Antibody edits against a staphylococcal helix-turn-helix protein

The target was a helix-turn-helix domain-containing protein from Staphylococcus: MTKRKNRDLIKFGSIVREHRMNLSLKKDTRSYFLDDRVRQGLIEYEDLSVKTLTNIENGYNLPSLSTLKILSTALEIDFFQLLADVYDYIPRQ

The starting antibody Fv, with VH and VL each numbered sequentially, was: VH: EVQLVESGGGLVQPGGSLRLSCAASGFTFSSKKMHWVRQAPGKGLEWVSAIDAKGDEIYYADSVKGRFTISRDNSKNTLYLQMNSLRAEDTAVYYCARLTFDIIGGEVITHVWGQGTLVTVSS VL: DIQMTQSPSSLSASVGDRVTITCQASQDIEDELNWYQQKPGKAPKLLIYDANELQTGVPSRFSGSGSGTDFTFTISSLQPEDIATYYCQQAYGFPRTFGQGTKVEIK

In silico complex, binder last:
């Protein structure tokens, strides 16, 4: 599979990263974020991997609606607000 | 345009104090973790301190703990570094930095560094 | 604290040569590694983030690889404008730490 970044997905991923970085967590790494969210009971261990989050944030993957719902809970943002934030950057393909 | 502008550097005697400022513009400063990084003349980069967006989480390099205090005023879009008990080894160019990405006007903006301000600690 | 050991400290190569710089972390830092270029009198410039992600606008001759503890930065064909000092930096934990730097010169 090509690792080519999509221009819209780079913007999509940057919004996700910004929401994660805006949380007041002890560490700002992706692994700490996911571990913390599991510990807080917001997500389950199997819901989202560091690799998947990295690929979303870096513009390689468009998350499924299920993954986006998991992200909204983990980021402590209303799902429809997160969707509105990223809407213009969802590729048509 | 995204900018970080440091000020407050100068010559100070050992044991003295100095306060650096970093004026931010062109992005939502209150939502970004901010950093100070320094570079002694002819030497490599040394990370100094970081503060999260709300000011709740603060981190220091061991070399400056207890002597330096990072702070921010989000209403003024300004980052500060209070440097006390200065030593000769604190002589460096001090950079203010935003070490994360942002989206401004639909464009991805990378890490931003200021031009630096020189602090010289000498008798 | 996470120590970053960068090598070599300096190198000299001809235009067109492949240049390789290595960086070793004292513990597993996953892919949380940045590479910066710094020219004299200038602030550092981010070239590569997350070990292997090329920053927008950076020429494709620059690349990064590795994960865990061992990382490599490569210039596939050295150009005169690549004369600079290069730094690795871990973003895995606090305190952030830089490698000692590698000065790259043209023969």
């Amino acid at each position: 599979m090509t690792k080519r970044k999509n221009r819209d997905l780079i913007k999509f991923g940057s919004i996700v990263r910004e929401h994660r970085m805006n949380l007041s967590l002890k560490k700002d790494t992706r692994s700490y974020f996911l571990d913390d969210r599991v510990r807080q009971g917001l997500i389950e261990y199997e819901d989202l991997s560091v690799k998947t989050l990295t690929n979303i944030e870096n513009g390689y993957n468009l998350p499924s609606l299920s993954t986006l719902k998991i992200l909204s809970t983990a980021l402590e943002i209303d799902f429809f607000q997160l969707l509105a934030d990223v809407y213009d950057y969802i590729p048509r393909q | 345009e995204v900018q970080l502008v440091e000020s407050g550097g100068g010559l100070v005697q050992p044991g003295g104090s100095l306060r650096l400022s970093c004026a931010a513009s062109g992005f939502t400063f209150s939502s970004k973790k901010m950093h100070w990084v320094r570079q002694a003349p002819g030497k490599g980069l040394e990370w100094v301190s970081a503060i999260d967006a709300k000011g709740d989480e603060i981190y220091y390099a061991d070399s400056v703990k207890g002597r330096f205090t990072i702070s921010r005023d989000n209403s003024k879009n300004t980052l500060y570094l209070q440097m006390n008990s200065l030593r000769a080894e604190d002589t460096a160019v001090y950079y203010c930095a935003r070490l994360t990405f942002d989206i401004i006007g639909g464009e991805v903006i990378t890490h931003v560094w200021g031009q630096g301000t020189l602090v010289t600690v000498s008798s | 604290d996470i120590q970053m050991t960068q090598s070599p400290s300096s190198l000299s190569a001809s235009v067109g040569d492949r240049v390789t710089i290595t960086c070793q972390a004292s513990q597993d830092i996953e892919d949380e590694l940045n590479w910066y270029q710094q020219k004299p009198g200038k602030a550092p410039k981010l070239l590569i983030y997350d070990a292997n992600e090329l920053q927008t606008g950076v020429p494709s001759r620059f690349s990064g690889s590795g994960s865990g503890t061992d990382f490599t930065f490569t210039i596939s064909s050295l150009q005169p404008e690549d004369i600079a000092t290069y730094y690795c930096q871990q973003a895995y934990g606090f305190p952030r730490t830089f490698g000692q730097g590698t000065k790259v010169e043209i023969k």

Every structure and binding outcome here was predicted, not measured.

1. We began with VL G93V, at a CDR-L3 glycine that had no lasting contact with the target. Predicted affinity went down. The variant could not be placed reliably, so the cause was unclear, though a branched, hydrophobic side chain may have fitted this loop poorly.

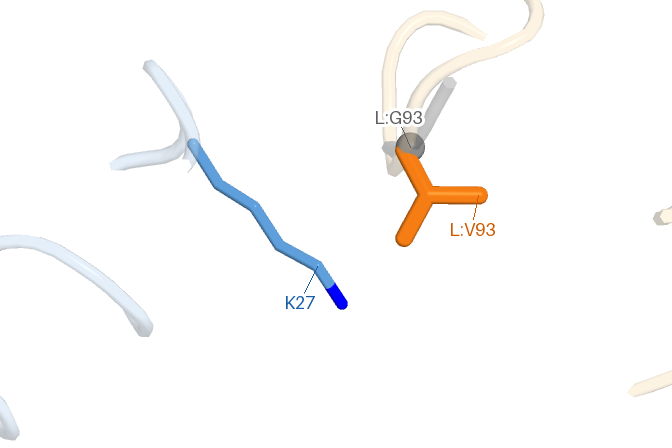
VL G93V is laid onto the earlier pose near target Lys27, with the old side chain gray, the new one orange and the target blue. Here and below, any dashes link polar atoms that lie close in one sampled model; a bond that most other predictions lack is treated as absent in the text.

2. Next came VH D52S in CDR-H2, where Asp52 only grazed target Ser24. This was probably neutral for predicted binding. Serine grazed the same residue, suggesting that the charge mattered little here. The starting design remained the running best.

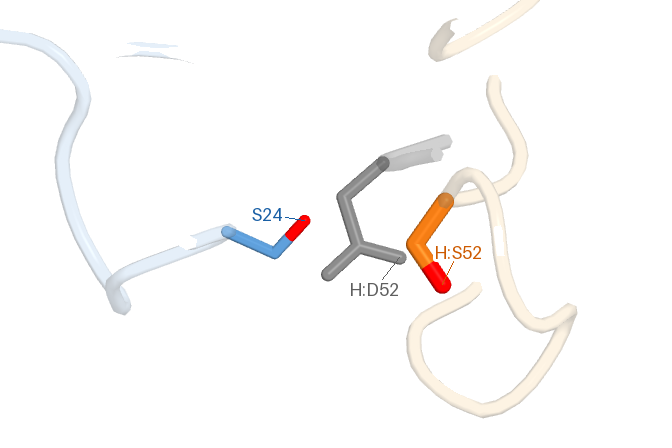
VH D52S is shown with target Ser24.

3. VL E53V replaced a CDR-L2 glutamate that formed a salt bridge with target Lys5, lay against Asn58 and Tyr60, and hydrogen-bonded to Tyr60. As I read the prediction, this was a large loss for binding. No dependable pose emerged. Valine can supply neither the charge nor the hydrogen bond, which likely explained the drop.

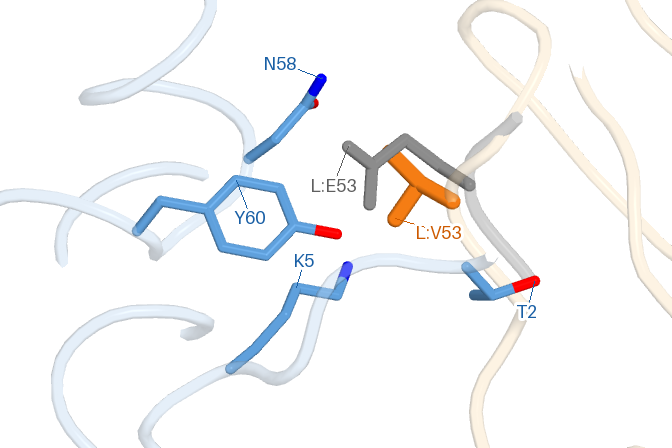
VL E53V is shown with target Thr2, Lys5, Asn58 and Tyr60.

4. VH D102E lengthened a CDR-H3 aspartate that sat near the like charge of target Glu18. For predicted binding, the edit was beneficial, and this design became the running best. Glu102 was still close to Glu18, so the contacts did not explain the gain. Perhaps the extra methylene let the carboxylate settle more comfortably.

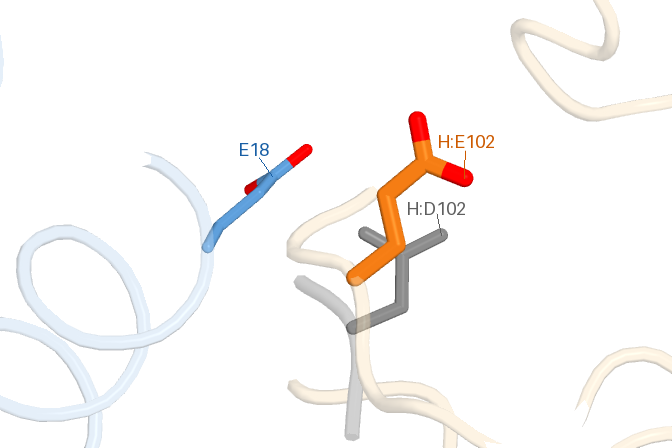
VH D102E is shown with target Glu18.

5. VH K32H altered the CDR-H1 lysine that formed a salt bridge with target Glu18. The variant was predicted to lose much of its affinity. Its placement was uncertain, but histidine is shorter and mostly uncharged at neutral pH, so it was probably a poor partner for that acid.

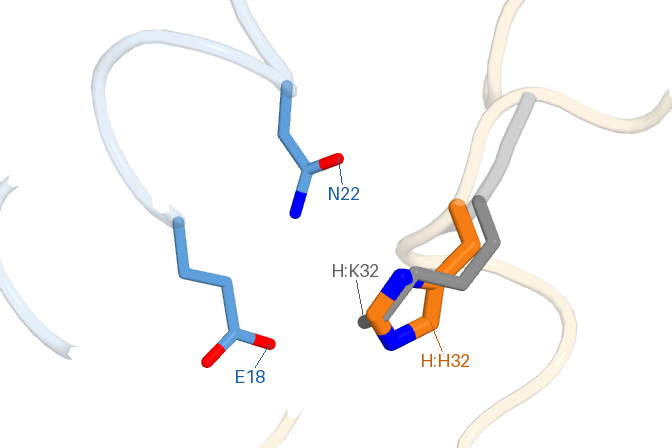
VH K32H is shown with target Glu18 and Asn22.

6. Two edits came together in VH S31T+I103V. Ser31 in CDR-H1 brushed target Asn22, while Ile103 in CDR-H3 rested against Lys11, Ser14 and Ile15 on a target helix. The predicted outcome was a large improvement, and both edits entered the running best. Thr31 still only brushed Asn22. Val103 kept Ser14 and Ile15, left Lys11, and gained a backbone hydrogen bond with Glu18. The smaller side chain may have let the loop sit closer, but neither edit was tested alone.

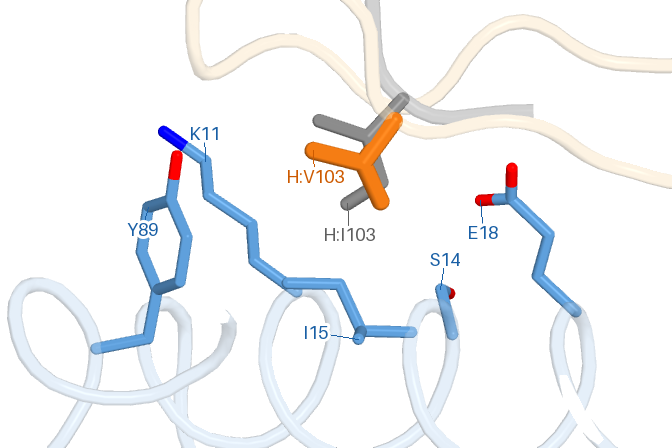
VH I103V is shown with target Lys11, Ser14, Ile15, Glu18 and Tyr89.

7. VH Y59H+VL E30K changed both chains. Tyr59 in CDR-H2 hydrogen-bonded to the backbone of target Lys26, and Glu30 in CDR-L1 to target Ser31. Predicted affinity fell. His59 hardly reached Lys26, and Lys30 found no stable partner. Elsewhere, VH Thr31 gained a backbone hydrogen bond with target Asn22, VH Glu57 met Leu25, and VH Val103 met Tyr89. These apparently did not offset the lost bonds, though either edit could have been responsible.

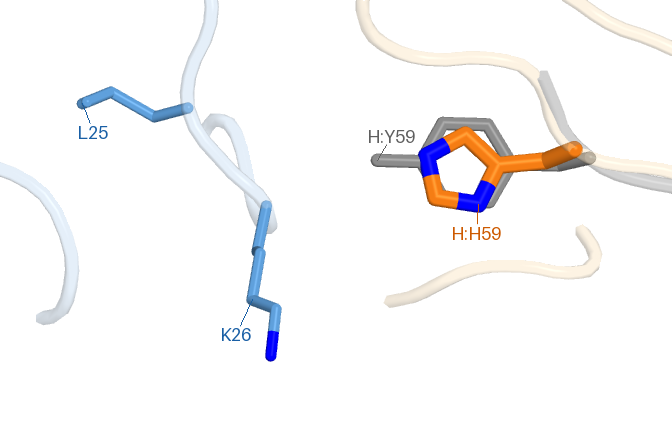
VH Y59H is shown with target Leu25 and Lys26.

8. VH K32H returned, now on a running best carrying S31T+I103V, in which Lys32 both lay against target Glu18 and formed a salt bridge with it. The prediction pointed to a worse binder. This time histidine could be seen touching Glu18 and hydrogen-bonding to it, but the salt bridge was gone. Both attempts suggested that the positive charge mattered.

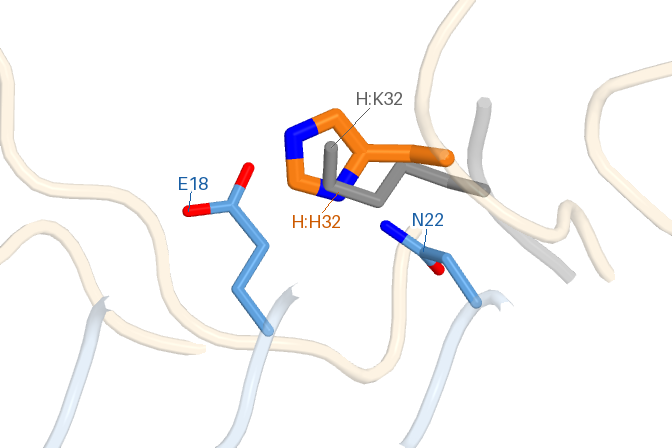
VH K32H is shown in this background with target Glu18 and Asn22.

9. In VH K33H+G106Y, the CDR-H1 lysine had formed a salt bridge with target Asp28, and the CDR-H3 glycine a backbone hydrogen bond with target Lys11. I took the prediction as a heavy loss for binding. The complex could not be modelled with confidence. Losing the charge or crowding the helix with tyrosine could each have done it, and this design could not separate them.

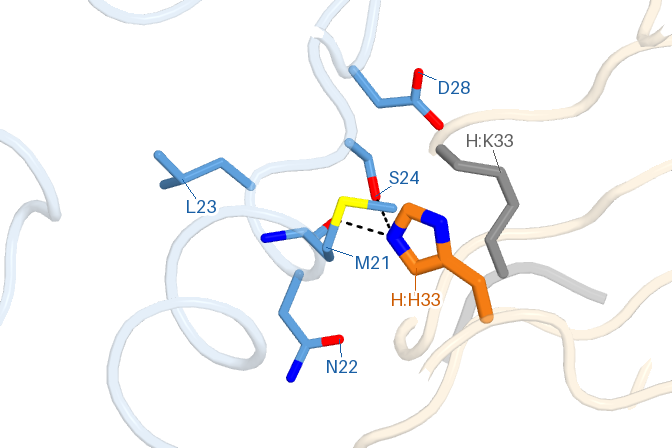
VH K33H is shown with target Met21, Asn22, Leu23, Ser24 and Asp28.

10. VH V108Q put a polar side chain in CDR-H3, where valine nestled against target Lys11 and Ser14. For modelled binding, this was detrimental. Gln108 hydrogen-bonded to Ser14 but gave up the packing, and VH Val103 traded its contact with Ser14 for Lys11 and Tyr89. A compact hydrophobic fit seemed worth more here than a new hydrogen bond.

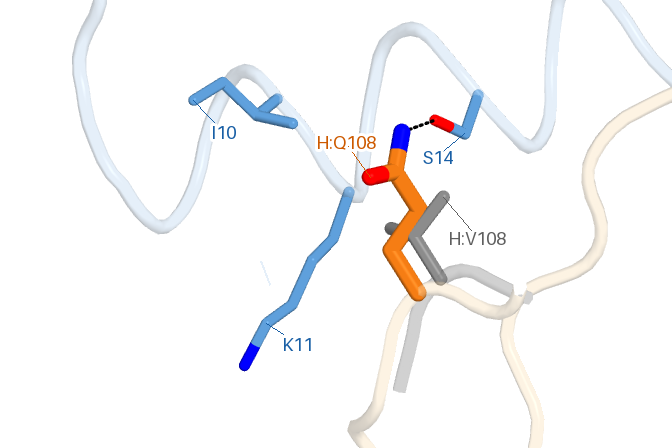
VH V108Q is shown with target Ile10, Lys11 and Ser14.

11. VH T31Y+D52E enlarged two residues. Thr31 skimmed target Asn22, and Asp52 by now hydrogen-bonded to target Ser24. The variant was expected to lose affinity. Tyr31 still only skimmed Asn22, Glu52 made just glancing contact with Ser24 and Leu25, and VH Tyr59 lost its bond to the Lys26 backbone. Since serine had been tolerated at 52, extra length may have disturbed CDR-H2, although T31Y could have contributed.

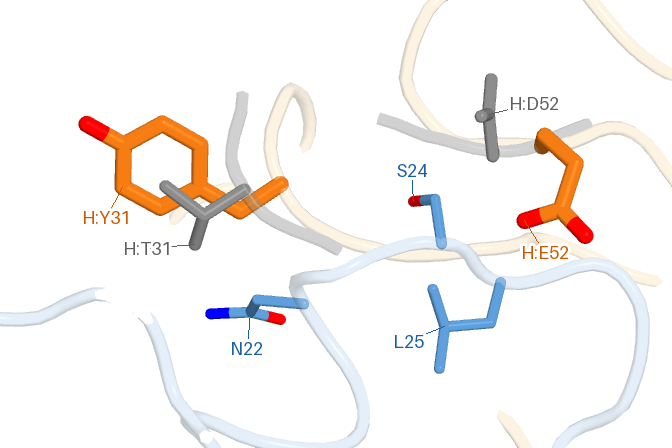
VH T31Y+D52E is shown with target Asn22, Ser24 and Leu25.

12. VL L54T changed a CDR-L2 leucine that scarcely met target Lys5. The computed outcome was essentially no change, and the edit was not kept. Threonine was just as peripheral, which probably explained the tolerance.

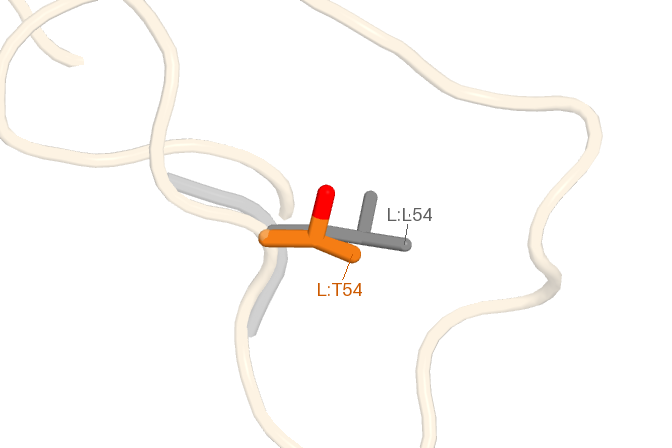
VL L54T is shown, with no target residue near enough to draw.

13. VL D31I replaced a CDR-L1 aspartate in faint contact with target Arg30 and Thr54. Predicted affinity went up, and the edit joined the running best. Isoleucine touched the same residues just as faintly, so the contacts offered no explanation. One possibility was that it removed the cost of partly burying a poorly paired charge.

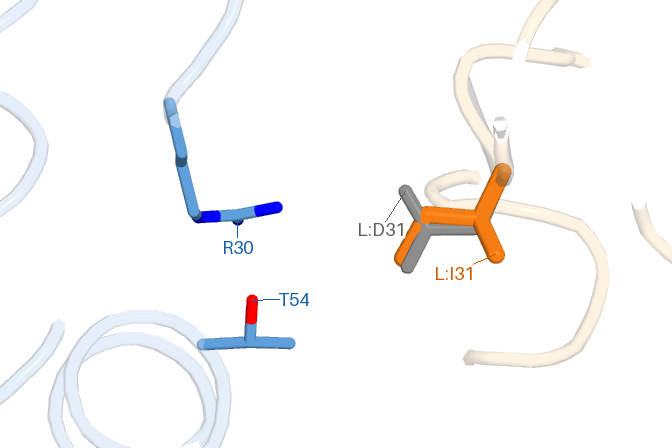
VL D31I is shown with target Arg30 and Thr54.

14. VL D50P changed the CDR-L2 aspartate that formed a salt bridge with target Arg30 and a hydrogen bond with Asn58. By the prediction, this was probably a much worse binder. No trustworthy pose was found. Proline's side chain can make neither interaction, and its ring may also have strained the loop.

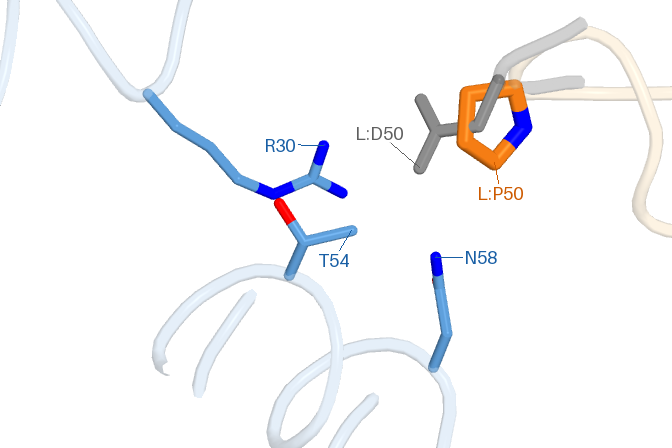
VL D50P is laid onto the earlier pose with target Arg30, Thr54 and Asn58.

15. VL G93D revisited the CDR-L3 glycine, which still had no regular target partner. To my eye, the prediction made this a non-event for binding, and it was not kept. Asp93 did lie against target Lys27 and form a salt bridge with it. That gain may have been cancelled by desolvation or by lost backbone freedom, a cost valine would have paid with no charge to compensate.

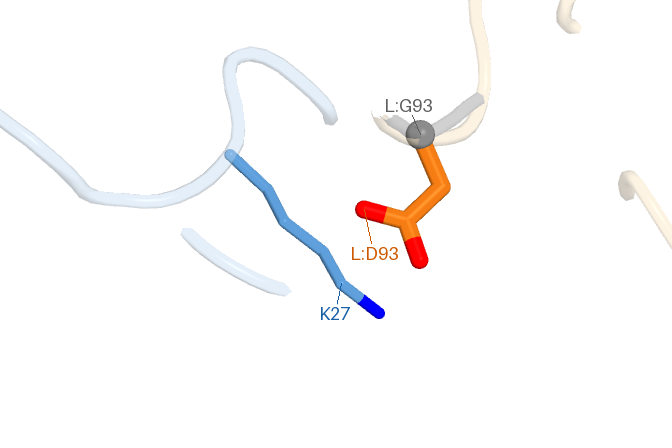
VL G93D is shown with target Lys27.

The best design overall came from design 13 and carried VH S31T+D102E+I103V and VL D31I. It had a confidently modelled interface and was predicted to bind far better than the start: VH: EVQLVESGGGLVQPGGSLRLSCAASGFTFSTKKMHWVRQAPGKGLEWVSAIDAKGDEIYYADSVKGRFTISRDNSKNTLYLQMNSLRAEDTAVYYCARLTFEVIGGEVITHVWGQGTLVTVSS VL: DIQMTQSPSSLSASVGDRVTITCQASQDIEIELNWYQQKPGKAPKLLIYDANELQTGVPSRFSGSGSGTDFTFTISSLQPEDIATYYCQQAYGFPRTFGQGTKVEIK

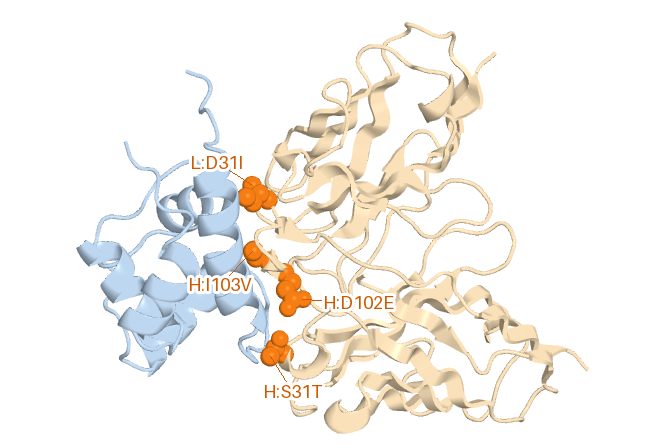
The final complex is shown with the target pale blue, the binder pale orange and the side chains that differ from the start as orange spheres.

So what did this target want? The predictions favored matched charges: VH Lys32 against target Glu18, VL Asp50 against Arg30 and Asn58, and VL Glu53 against Lys5 and Tyr60. VH Lys33 and VL Arg96 both paired with target Asp28, though neither was tested alone. Along the target helix bearing Lys11, Ser14 and Ile15, the predictions favored compact CDR-H3 residues, with valine at VH 108 and, on evidence from paired edits, valine at 103 and glycine at 106. They also favored glutamate at VH 102 and isoleucine at VL 31, for reasons the contacts left open.

The hydrogen bonds from VH Asp52, VH Tyr59 and VL Glu30 looked worth keeping, although the evidence again came from pairs and serine had earlier served at 52. The edits to avoid were those that removed an established salt bridge, made VH 108 long and polar, or put valine at VL 93. A new hydrogen bond or salt bridge was not by itself enough to raise predicted affinity.